# Mutating a nanobody against an ABM domain-containing protein

How can a nanobody's loops cover a surface that is both oily and charged? The site studied here, on an ABM domain-containing protein from Novosphingobium, mixed hydrophobic side chains with acidic and basic ones across helices and strands. Burying the former is favorable, while burying the latter usually requires a polar partner. Structures and outcomes alike were computed, and no binding was measured.

Target: MAIGGLVRLVPKPGAEAELLERVRDIVEDVRGEPGNVVAYVLRDDANPDDVLMFELFADDAAIAAHRAAPHSHEKGPKIAALLAKPMESQFVETRESLG

Starting nanobody: EVQLQASGGGLVQAGGSLRLSCAASGRTSRILVMAWFRQAPGKEREFVTAIDWSWGVTSYTDSVKGRFTISRDNAKNTVYLEMNSLKPEDTAVYYCATLLSNDDRDLYGEGAYDYWGQGTQVTVSS

Folding the sequences together gives this model.
Amino acid sequence: MAIGGLVRLVPKPGAEAELLERVRDIVEDVRGEPGNVVAYVLRDDANPDDVLMFELFADDAAIAAHRAAPHSHEKGPKIAALLAKPMESQFVETRESLG
Amino acid sequence: EVQLQASGGGLVQAGGSLRLSCAASGRTSRILVMAWFRQAPGKEREFVTAIDWSWGVTSYTDSVKGRFTISRDNAKNTVYLEMNSLKPEDTAVYYCATLLSNDDRDLYGEGAYDYWGQGTQVTVSS
Repeated sequence: MAIGGLVRLVPKPGAEAELLERVRDIVEDVRGEPGNVVAYVLRDDANPDDVLMFELFADDAAIAAHRAAPHSHEKGPKIAALLAKPMESQFVETRESLG
Repeated sequence: EVQLQASGGGLVQAGGSLRLSCAASGRTSRILVMAWFRQAPGKEREFVTAIDWSWGVTSYTDSVKGRFTISRDNAKNTVYLEMNSLKPEDTAVYYCATLLSNDDRDLYGEGAYDYWGQGTQVTVSS
């Protein structure tokens, strides 16, 4: 069972392009984590300036390593500074087996 | 399935300092936000401060800005509240709380939080 999150990032007015750019950058780092299964940056057709992230990790230890990763605390606060409101997050878990 | 244990309260003189701790156990991988609330006698529980677990971003109610500092130790699944320049109006039971899902909830409202610790009493004498 893989475990992950759905994240919505709502940019401040004028920060839309910079938000997307910074999110693409940090997600590239996330894909490099040994415990990452997938990571995507997504567009919400109904709210196209919002940036969505979908990430899956192999297990709870992979999530702990993800949170401890240098890119999380080095890049995350810079992304947070571009948001109109706190990021929205929801943990999800696969119903099917992977691989 | 997260359990929270708050500690570190006590009696101090106005102008003094205290450090509170809140240790989390159980399914701690699901923590998104940890917060401190306080409740003075005869008043509603009010938001004091919060820190997000992913990026370490902090927020504070205006009355404590510059005096209180929230921090975290991810290895111990613990948050700390360093309270400086304490005033009699800071007297309250302080509660820690955790949030496991943030789908546009009011983070300043106690209703947003899923699990709560037992309170720790802080008393500031003049």

Numbering runs sequentially along each chain rather than following an antibody scheme. At the start, the binder's CDR1 loop reached the target's Asp60, Arg67 and Phe91. CDR2 lay against a largely helical patch, and CDR3 ran beside the target's Lys85 to Ser89. Every mutation was in the binder, and each mutant was compared with the template, the best design up to that point.

## Leucine in place of Trp53

When leucine was introduced in place of Trp53 in CDR2, the predicted complex was tighter. Both side chains packed against the target's Arg67, so the contacts did not explain the gain, although leucine evidently sufficed to cover that arginine. This mutant became the template.

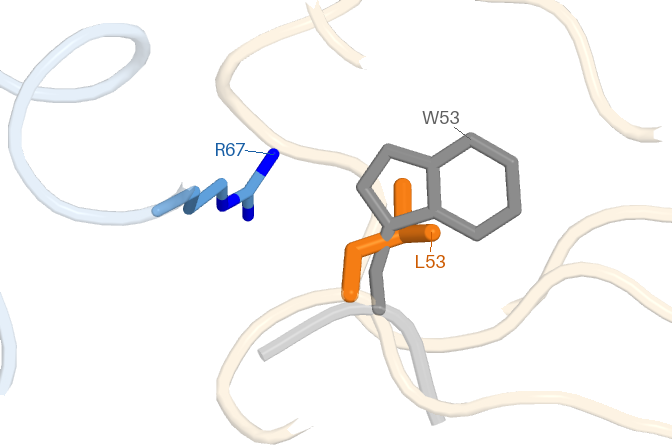
Leucine in place of Trp53 beside Arg67, with the old side chain gray, the new one orange and the target's residues blue. Each close-up shows one of several predicted models, with close polar atoms joined by dashes; the text follows the consensus of the predictions, so the two can differ.

## Alanine in place of Val33

Alanine in place of Val33 was flagged as making little difference to predicted affinity. Neither residue at this CDR1 position touched the target consistently, so trimming the side chain removed nothing from the interface. The template was unchanged.

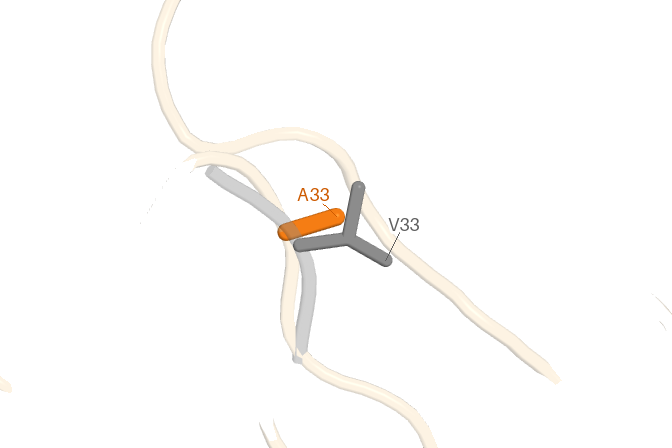
Alanine in place of Val33, with no target residue near enough to draw.

## Glycine in place of Arg30, phenylalanine in place of Trp55

Consider glycine in place of Arg30 with phenylalanine in place of Trp55. The pair hurt predicted binding and was dropped. In CDR1, Arg30 had formed salt bridges with the target's Asp60 and Glu93 and leaned on Phe91, whereas glycine only grazed the surface. In CDR2, Trp55 had nestled among the target's Ser72, Gly76, Ile79, Ala80 and Met87, and the smaller ring lost Ser72 and Ala80. Either mutation could have been responsible.

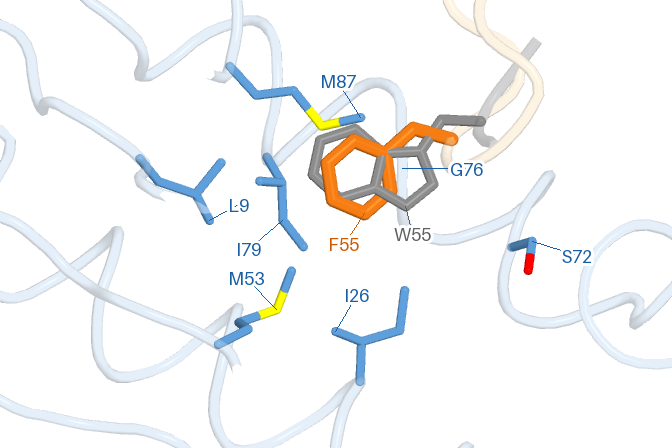
Phenylalanine in place of Trp55, with target residues including Ser72, Gly76, Ile79 and Met87.

## Serine in place of Thr28

With serine in place of Thr28, modelled binding appeared essentially unaffected. This CDR1 threonine had only brushed the target's Arg67, and serine made no lasting contact. The binder's Leu32 also left the target's Ser89, at no evident cost. The template stayed.

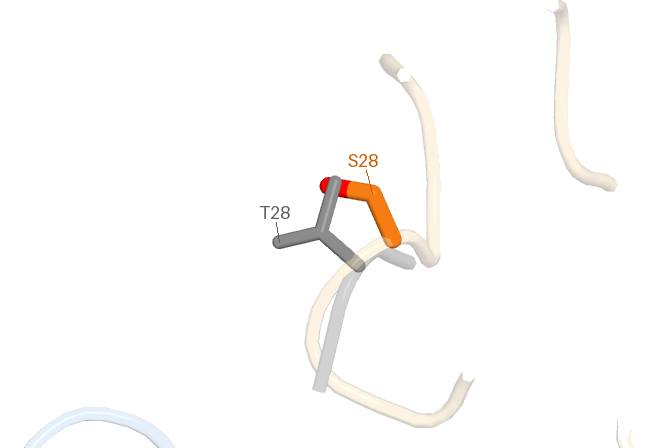
Serine in place of Thr28, with no target residue within drawing range.

## Asparagine in place of Ser29, serine in place of Arg30

When asparagine was introduced in place of Ser29 and serine in place of Arg30, the predicted complex was weaker. Asn29 preserved CDR1's hydrogen bonds to the target's Asp60 and Arg67. Ser30 still touched the target's Phe91 but, being short and neutral, could not bridge Asp60 and Glu93. Lost charge pairing was a plausible cause, though neither mutation was tested alone. Both were discarded.

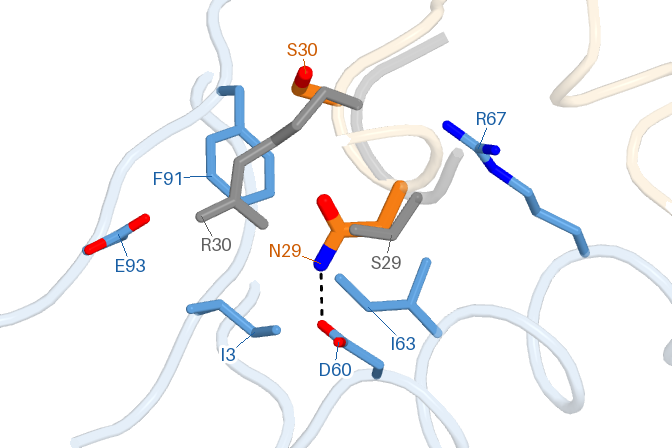
Asparagine in place of Ser29 and serine in place of Arg30, near the target's Asp60, Arg67, Phe91 and Glu93.

## Tyrosine in place of Ser101, valine in place of Arg105

Tyrosine in place of Ser101 and valine in place of Arg105, both in CDR3, registered as roughly neutral for predicted affinity. Like the serine, Tyr101 merely skimmed the target's strand at Ser89 and Gln90, now also grazing Phe91. Position 105 had no stable partner either way. The added bulk apparently found nothing to fill, and neither mutation was kept.

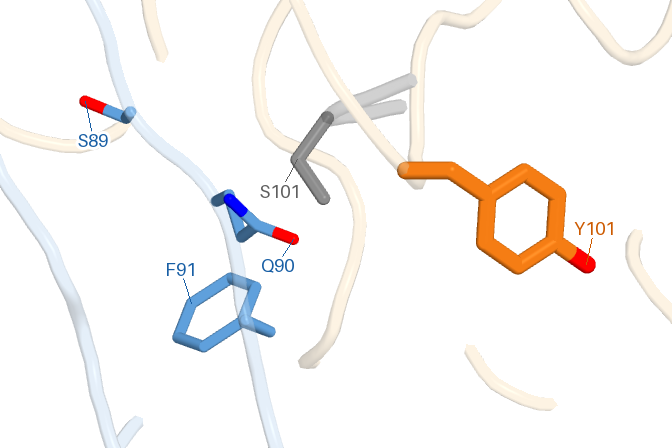
Tyrosine in place of Ser101, beside the target's Ser89, Gln90 and Phe91.

## Glycine in place of Ile31, asparagine in place of Asp52

Take glycine in place of Ile31 in CDR1 with asparagine in place of Asp52 in CDR2. Together they hurt predicted binding and were set aside. Position 31 kept its backbone hydrogen bond to the target's Arg67, and position 52 still only grazed Met87. However, the binder's Ser29 lost its hold on the target's Asp60 and Arg67. Flexible glycine may have loosened CDR1, but the asparagine could not be ruled out.

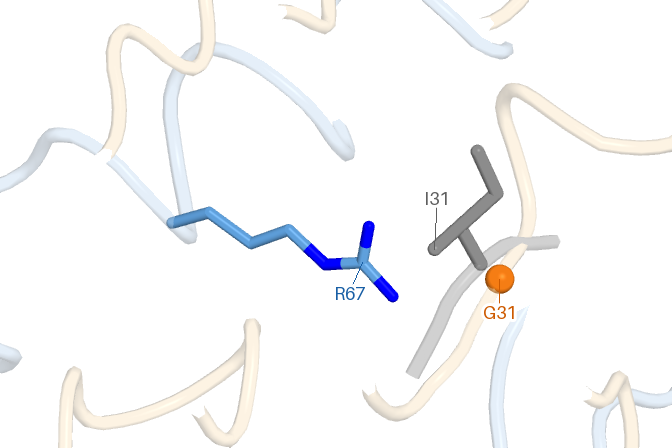
Glycine in place of Ile31, near the target's Arg67.

## Glutamine in place of Ser29

With glutamine in place of Ser29, computed binding appeared about the same. The longer side chain gave up the hydrogen bond to the target's Asp60 but still rested on it, traded Ile63 for Ala64, and kept the backbone bond to Arg67. Serine's side-chain hydrogen bond therefore seemed replaceable. The template retained serine.

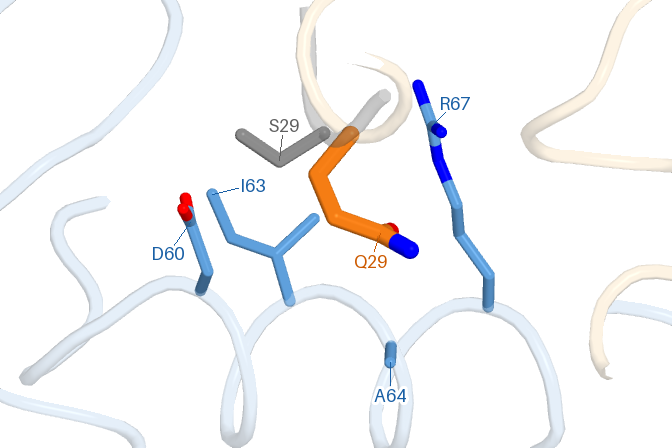
Glutamine in place of Ser29, with the target's Asp60, Ile63, Ala64 and Arg67.

## Phenylalanine in place of Trp55

When phenylalanine alone was introduced in place of Trp55, the modelled complex was weaker. The ring left tryptophan's partners and settled against the target's Ile26 and Met53. New contacts from the binder's Thr28 and Asn74 to the target's Arg67 did not compensate. This isolated a cost at position 55, probably because the smaller ring could not span the pocket as the indole had. Tryptophan stayed.

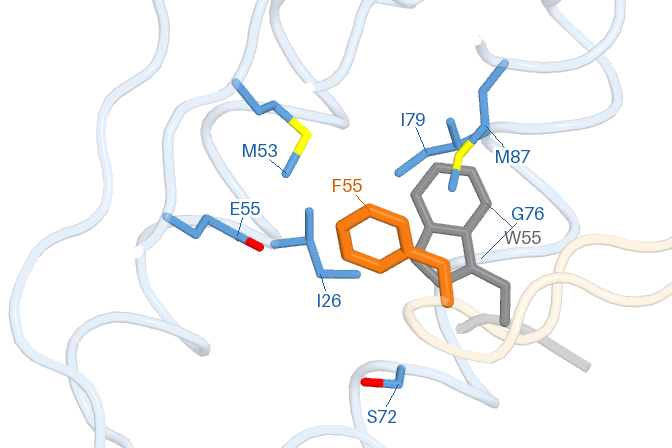
Phenylalanine in place of Trp55, among target residues including Ile26, Met53, Ile79 and Met87.

## Phenylalanine in place of Trp55, asparagine in place of Arg105

Phenylalanine in place of Trp55 with asparagine in place of Arg105 was flagged for a predicted affinity loss. Here the ring touched the target's Leu9, Gly76, Ile79 and Met87 but missed Ser72 and Ala80. Position 105 remained out of steady contact. Phenylalanine's effect on its own made it the likely cause, and the mutant was dropped.

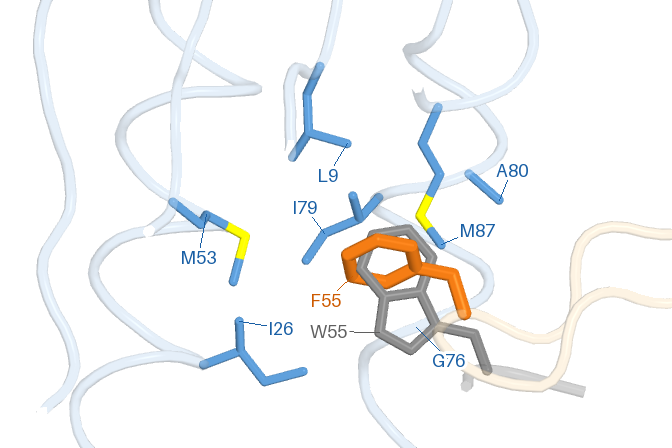
Phenylalanine in place of Trp55, with target residues including Leu9, Gly76, Ile79 and Met87.

## Glycine in place of Arg30, glutamate in place of Trp55

Now consider glycine in place of Arg30 with glutamate in place of Trp55. This pair severely hurt predicted binding and was discarded. The binder could not be placed reliably, so its contacts could not be read. Chemically, it had lost the arginine's salt bridges and offered a carboxylate to a largely nonpolar pocket, either of which could have contributed.

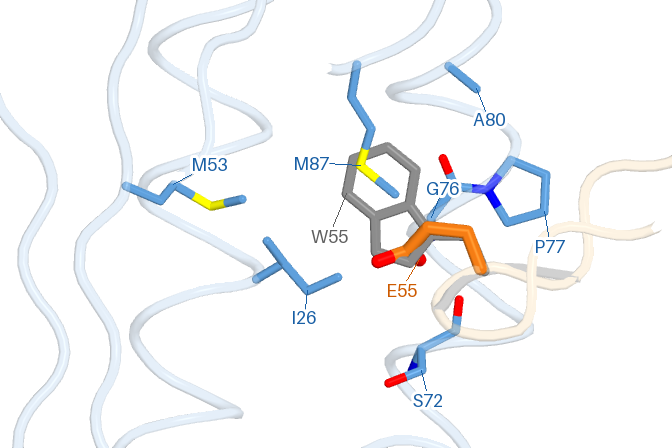
Glutamate in place of Trp55, laid onto the template's pose, near the target's Ser72, Gly76, Ala80 and Met87.

## Alanine in place of Val33, glycine in place of Asp104

With alanine in place of Val33 and glycine in place of Asp104, predicted binding appeared enhanced. Ala33 made no steady contact, Gly104 brushed the target's Glu88, and the binder's Asn102 gained packing against that glutamate. Alanine alone had been neutral, which pointed to the CDR3 glycine or the combination. Asp104 had no steady partner in the template, but in the starting design it had paired with the target's Lys85 while lying near Glu88, so removing it may have eased repulsion between the acids. Both mutations entered the template.

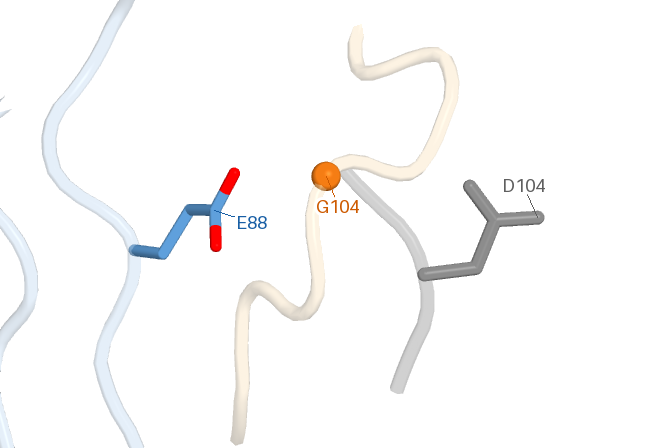
Glycine in place of Asp104 near the target's Glu88, with the old binder laid onto the new pose.

## Isoleucine in place of Leu32, threonine in place of Ser54

When isoleucine was introduced in place of Leu32 and threonine in place of Ser54, the predicted complex was tighter. In CDR1, position 32 moved from the target's Ser89 to Phe91, a natural partner for an aliphatic side chain. In CDR2, Ser54 had only skimmed the target's Arg67 and Ser72, whereas threonine, with its extra methyl group, packed against His66 and Arg67. The binder's Arg30 also gained packing against the target's Glu93. The credit could not be divided, and both mutations were carried forward.

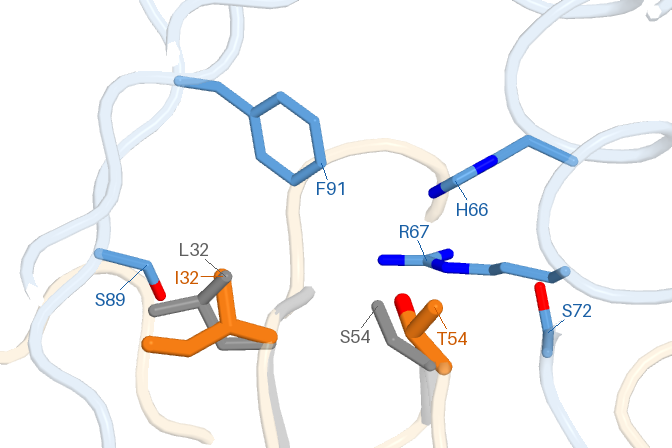
Isoleucine in place of Leu32 and threonine in place of Ser54, with the target's His66, Arg67, Ser72, Ser89 and Phe91.

## Arginine in place of Asn102, asparagine in place of Asp103

Arginine in place of Asn102 with asparagine in place of Asp103 was flagged for a large predicted affinity loss. Asn102 had fastened CDR3 to the target, hydrogen-bonding to the Met87 backbone, packing against Glu88 and pairing backbone to backbone with Ser89. Arginine kept none of this, and a new hydrogen bond from Asn103 to the target's Gln90 did not make up for it. Losing that anchor was the likeliest explanation, though unproven in a double mutant. Neither mutation was kept.

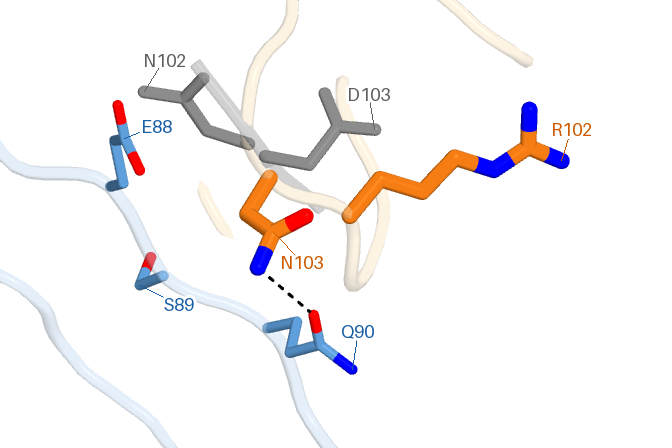
Arginine in place of Asn102 and asparagine in place of Asp103 near the target's Glu88, Ser89 and Gln90, with the old binder laid onto the new pose.

## Proline in place of Ser101, threonine in place of Asp103

Take proline in place of Ser101 with threonine in place of Asp103. They sharply hurt predicted binding and were dropped. Locally little changed: Pro101 kept the target's Gln90 and added Phe91, while position 103 still grazed Glu88. Farther away, the binder's Arg30 lost its salt bridge to the target's Asp60 and its packing against Ile3 and Glu93. Proline's rigid backbone may have shifted the loops, but its role was not isolated.

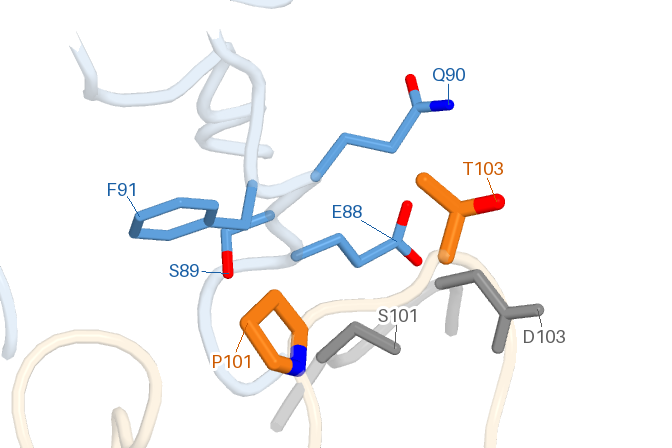
Proline in place of Ser101 and threonine in place of Asp103, along the target's Glu88, Ser89, Gln90 and Phe91.

## Tyrosine in place of Trp55, proline in place of Gly104

With tyrosine in place of Trp55 and proline in place of Gly104, modelled binding appeared greatly diminished. Of tryptophan's partners, tyrosine kept only the target's Gly76 and Met87. Proline brushed Glu88 as glycine had, and the binder's Arg27 lost a salt bridge to the target's Glu93. A poorly filled pocket, a stiffened CDR3 or both could have been responsible. The template stood.

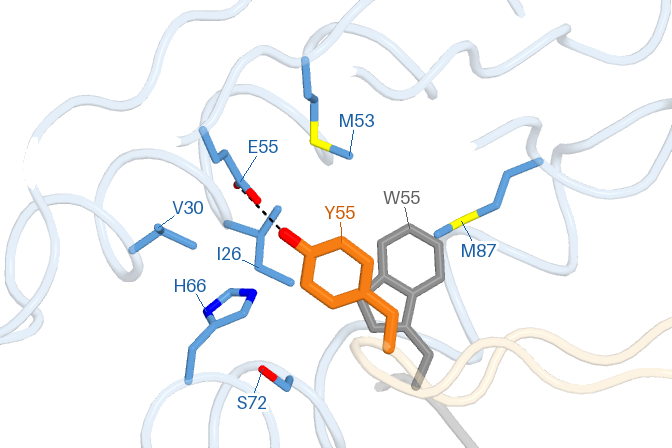
Tyrosine in place of Trp55, with target residues including Ile26, Met53, Ser72 and Met87.

## Threonine in place of Ile32, threonine in place of Asp103

When threonine was introduced in place of both Ile32 and Asp103, the predicted complex was weaker. Thr32 still met the target's Phe91, though with a smaller, more polar side chain, and Thr103 only skimmed Glu88 to Gln90. The binder's Arg30 lost packing against the target's Glu93. These modest shifts did not clearly explain the loss, and the mutant was discarded.

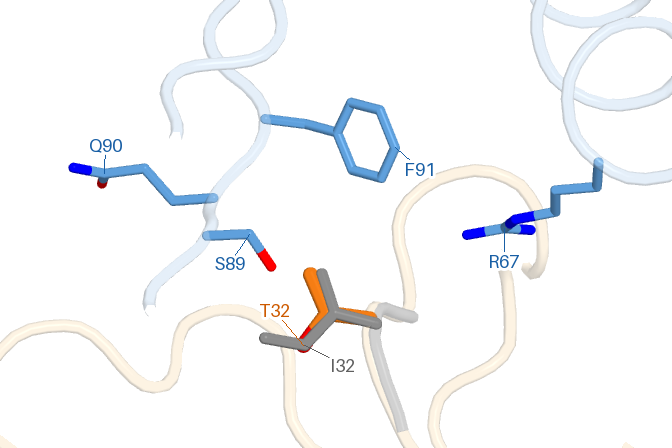
Threonine in place of Ile32, with the target's Arg67, Ser89, Gln90 and Phe91.

## The final design and what the target favors

The best design carried isoleucine in place of Leu32, alanine in place of Val33, leucine in place of Trp53, threonine in place of Ser54 and glycine in place of Asp104. It was predicted to bind far better than the starting nanobody, with a confidently modelled interface.

Final nanobody: EVQLQASGGGLVQAGGSLRLSCAASGRTSRIIAMAWFRQAPGKEREFVTAIDLTWGVTSYTDSVKGRFTISRDNAKNTVYLEMNSLKPEDTAVYYCATLLSNDGRDLYGEGAYDYWGQGTQVTVSS

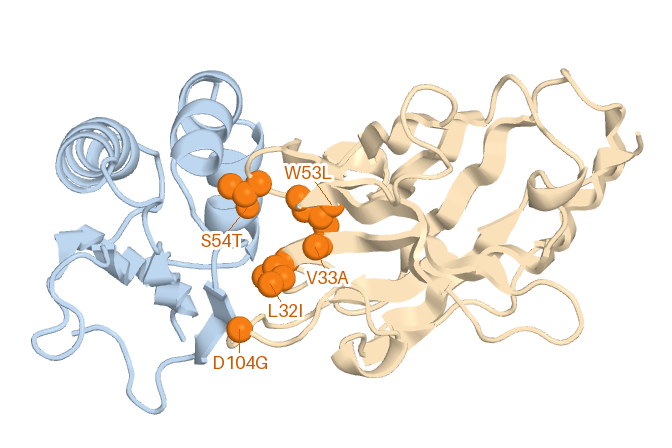
The final complex, with the target pale blue, the binder pale orange and side chains that differ from the start as orange spheres.

The predictions favored an anchor in each binder loop. In CDR2, Trp55 filled the pocket around the target's Gly76, Ile79, Ala80 and Met87. In CDR1, Arg30 supplied a long, positive side chain for the target's Asp60 and Glu93, while the neighboring backbone held Arg67. In CDR3, compact, polar Asn102 bonded to the target's backbone at Met87 and Ser89. Trp55 had the firmest support, since the other anchors were changed only in double mutants.

Around these anchors, the predictions favored modest side chains: binder Ile32 against the target's Phe91, Leu53 and Thr54 near the target's Arg67, and uncharged Gly104 beside the target's Glu88. Binder positions 28, 29, 33 and 105 tolerated some variation. The predictions argued against smaller rings or an acid at 55, removing the charge at 30 and placing arginine at 102. More tentatively, they disfavored glycine at 31, proline at 101 or 104, and replacing Asp103.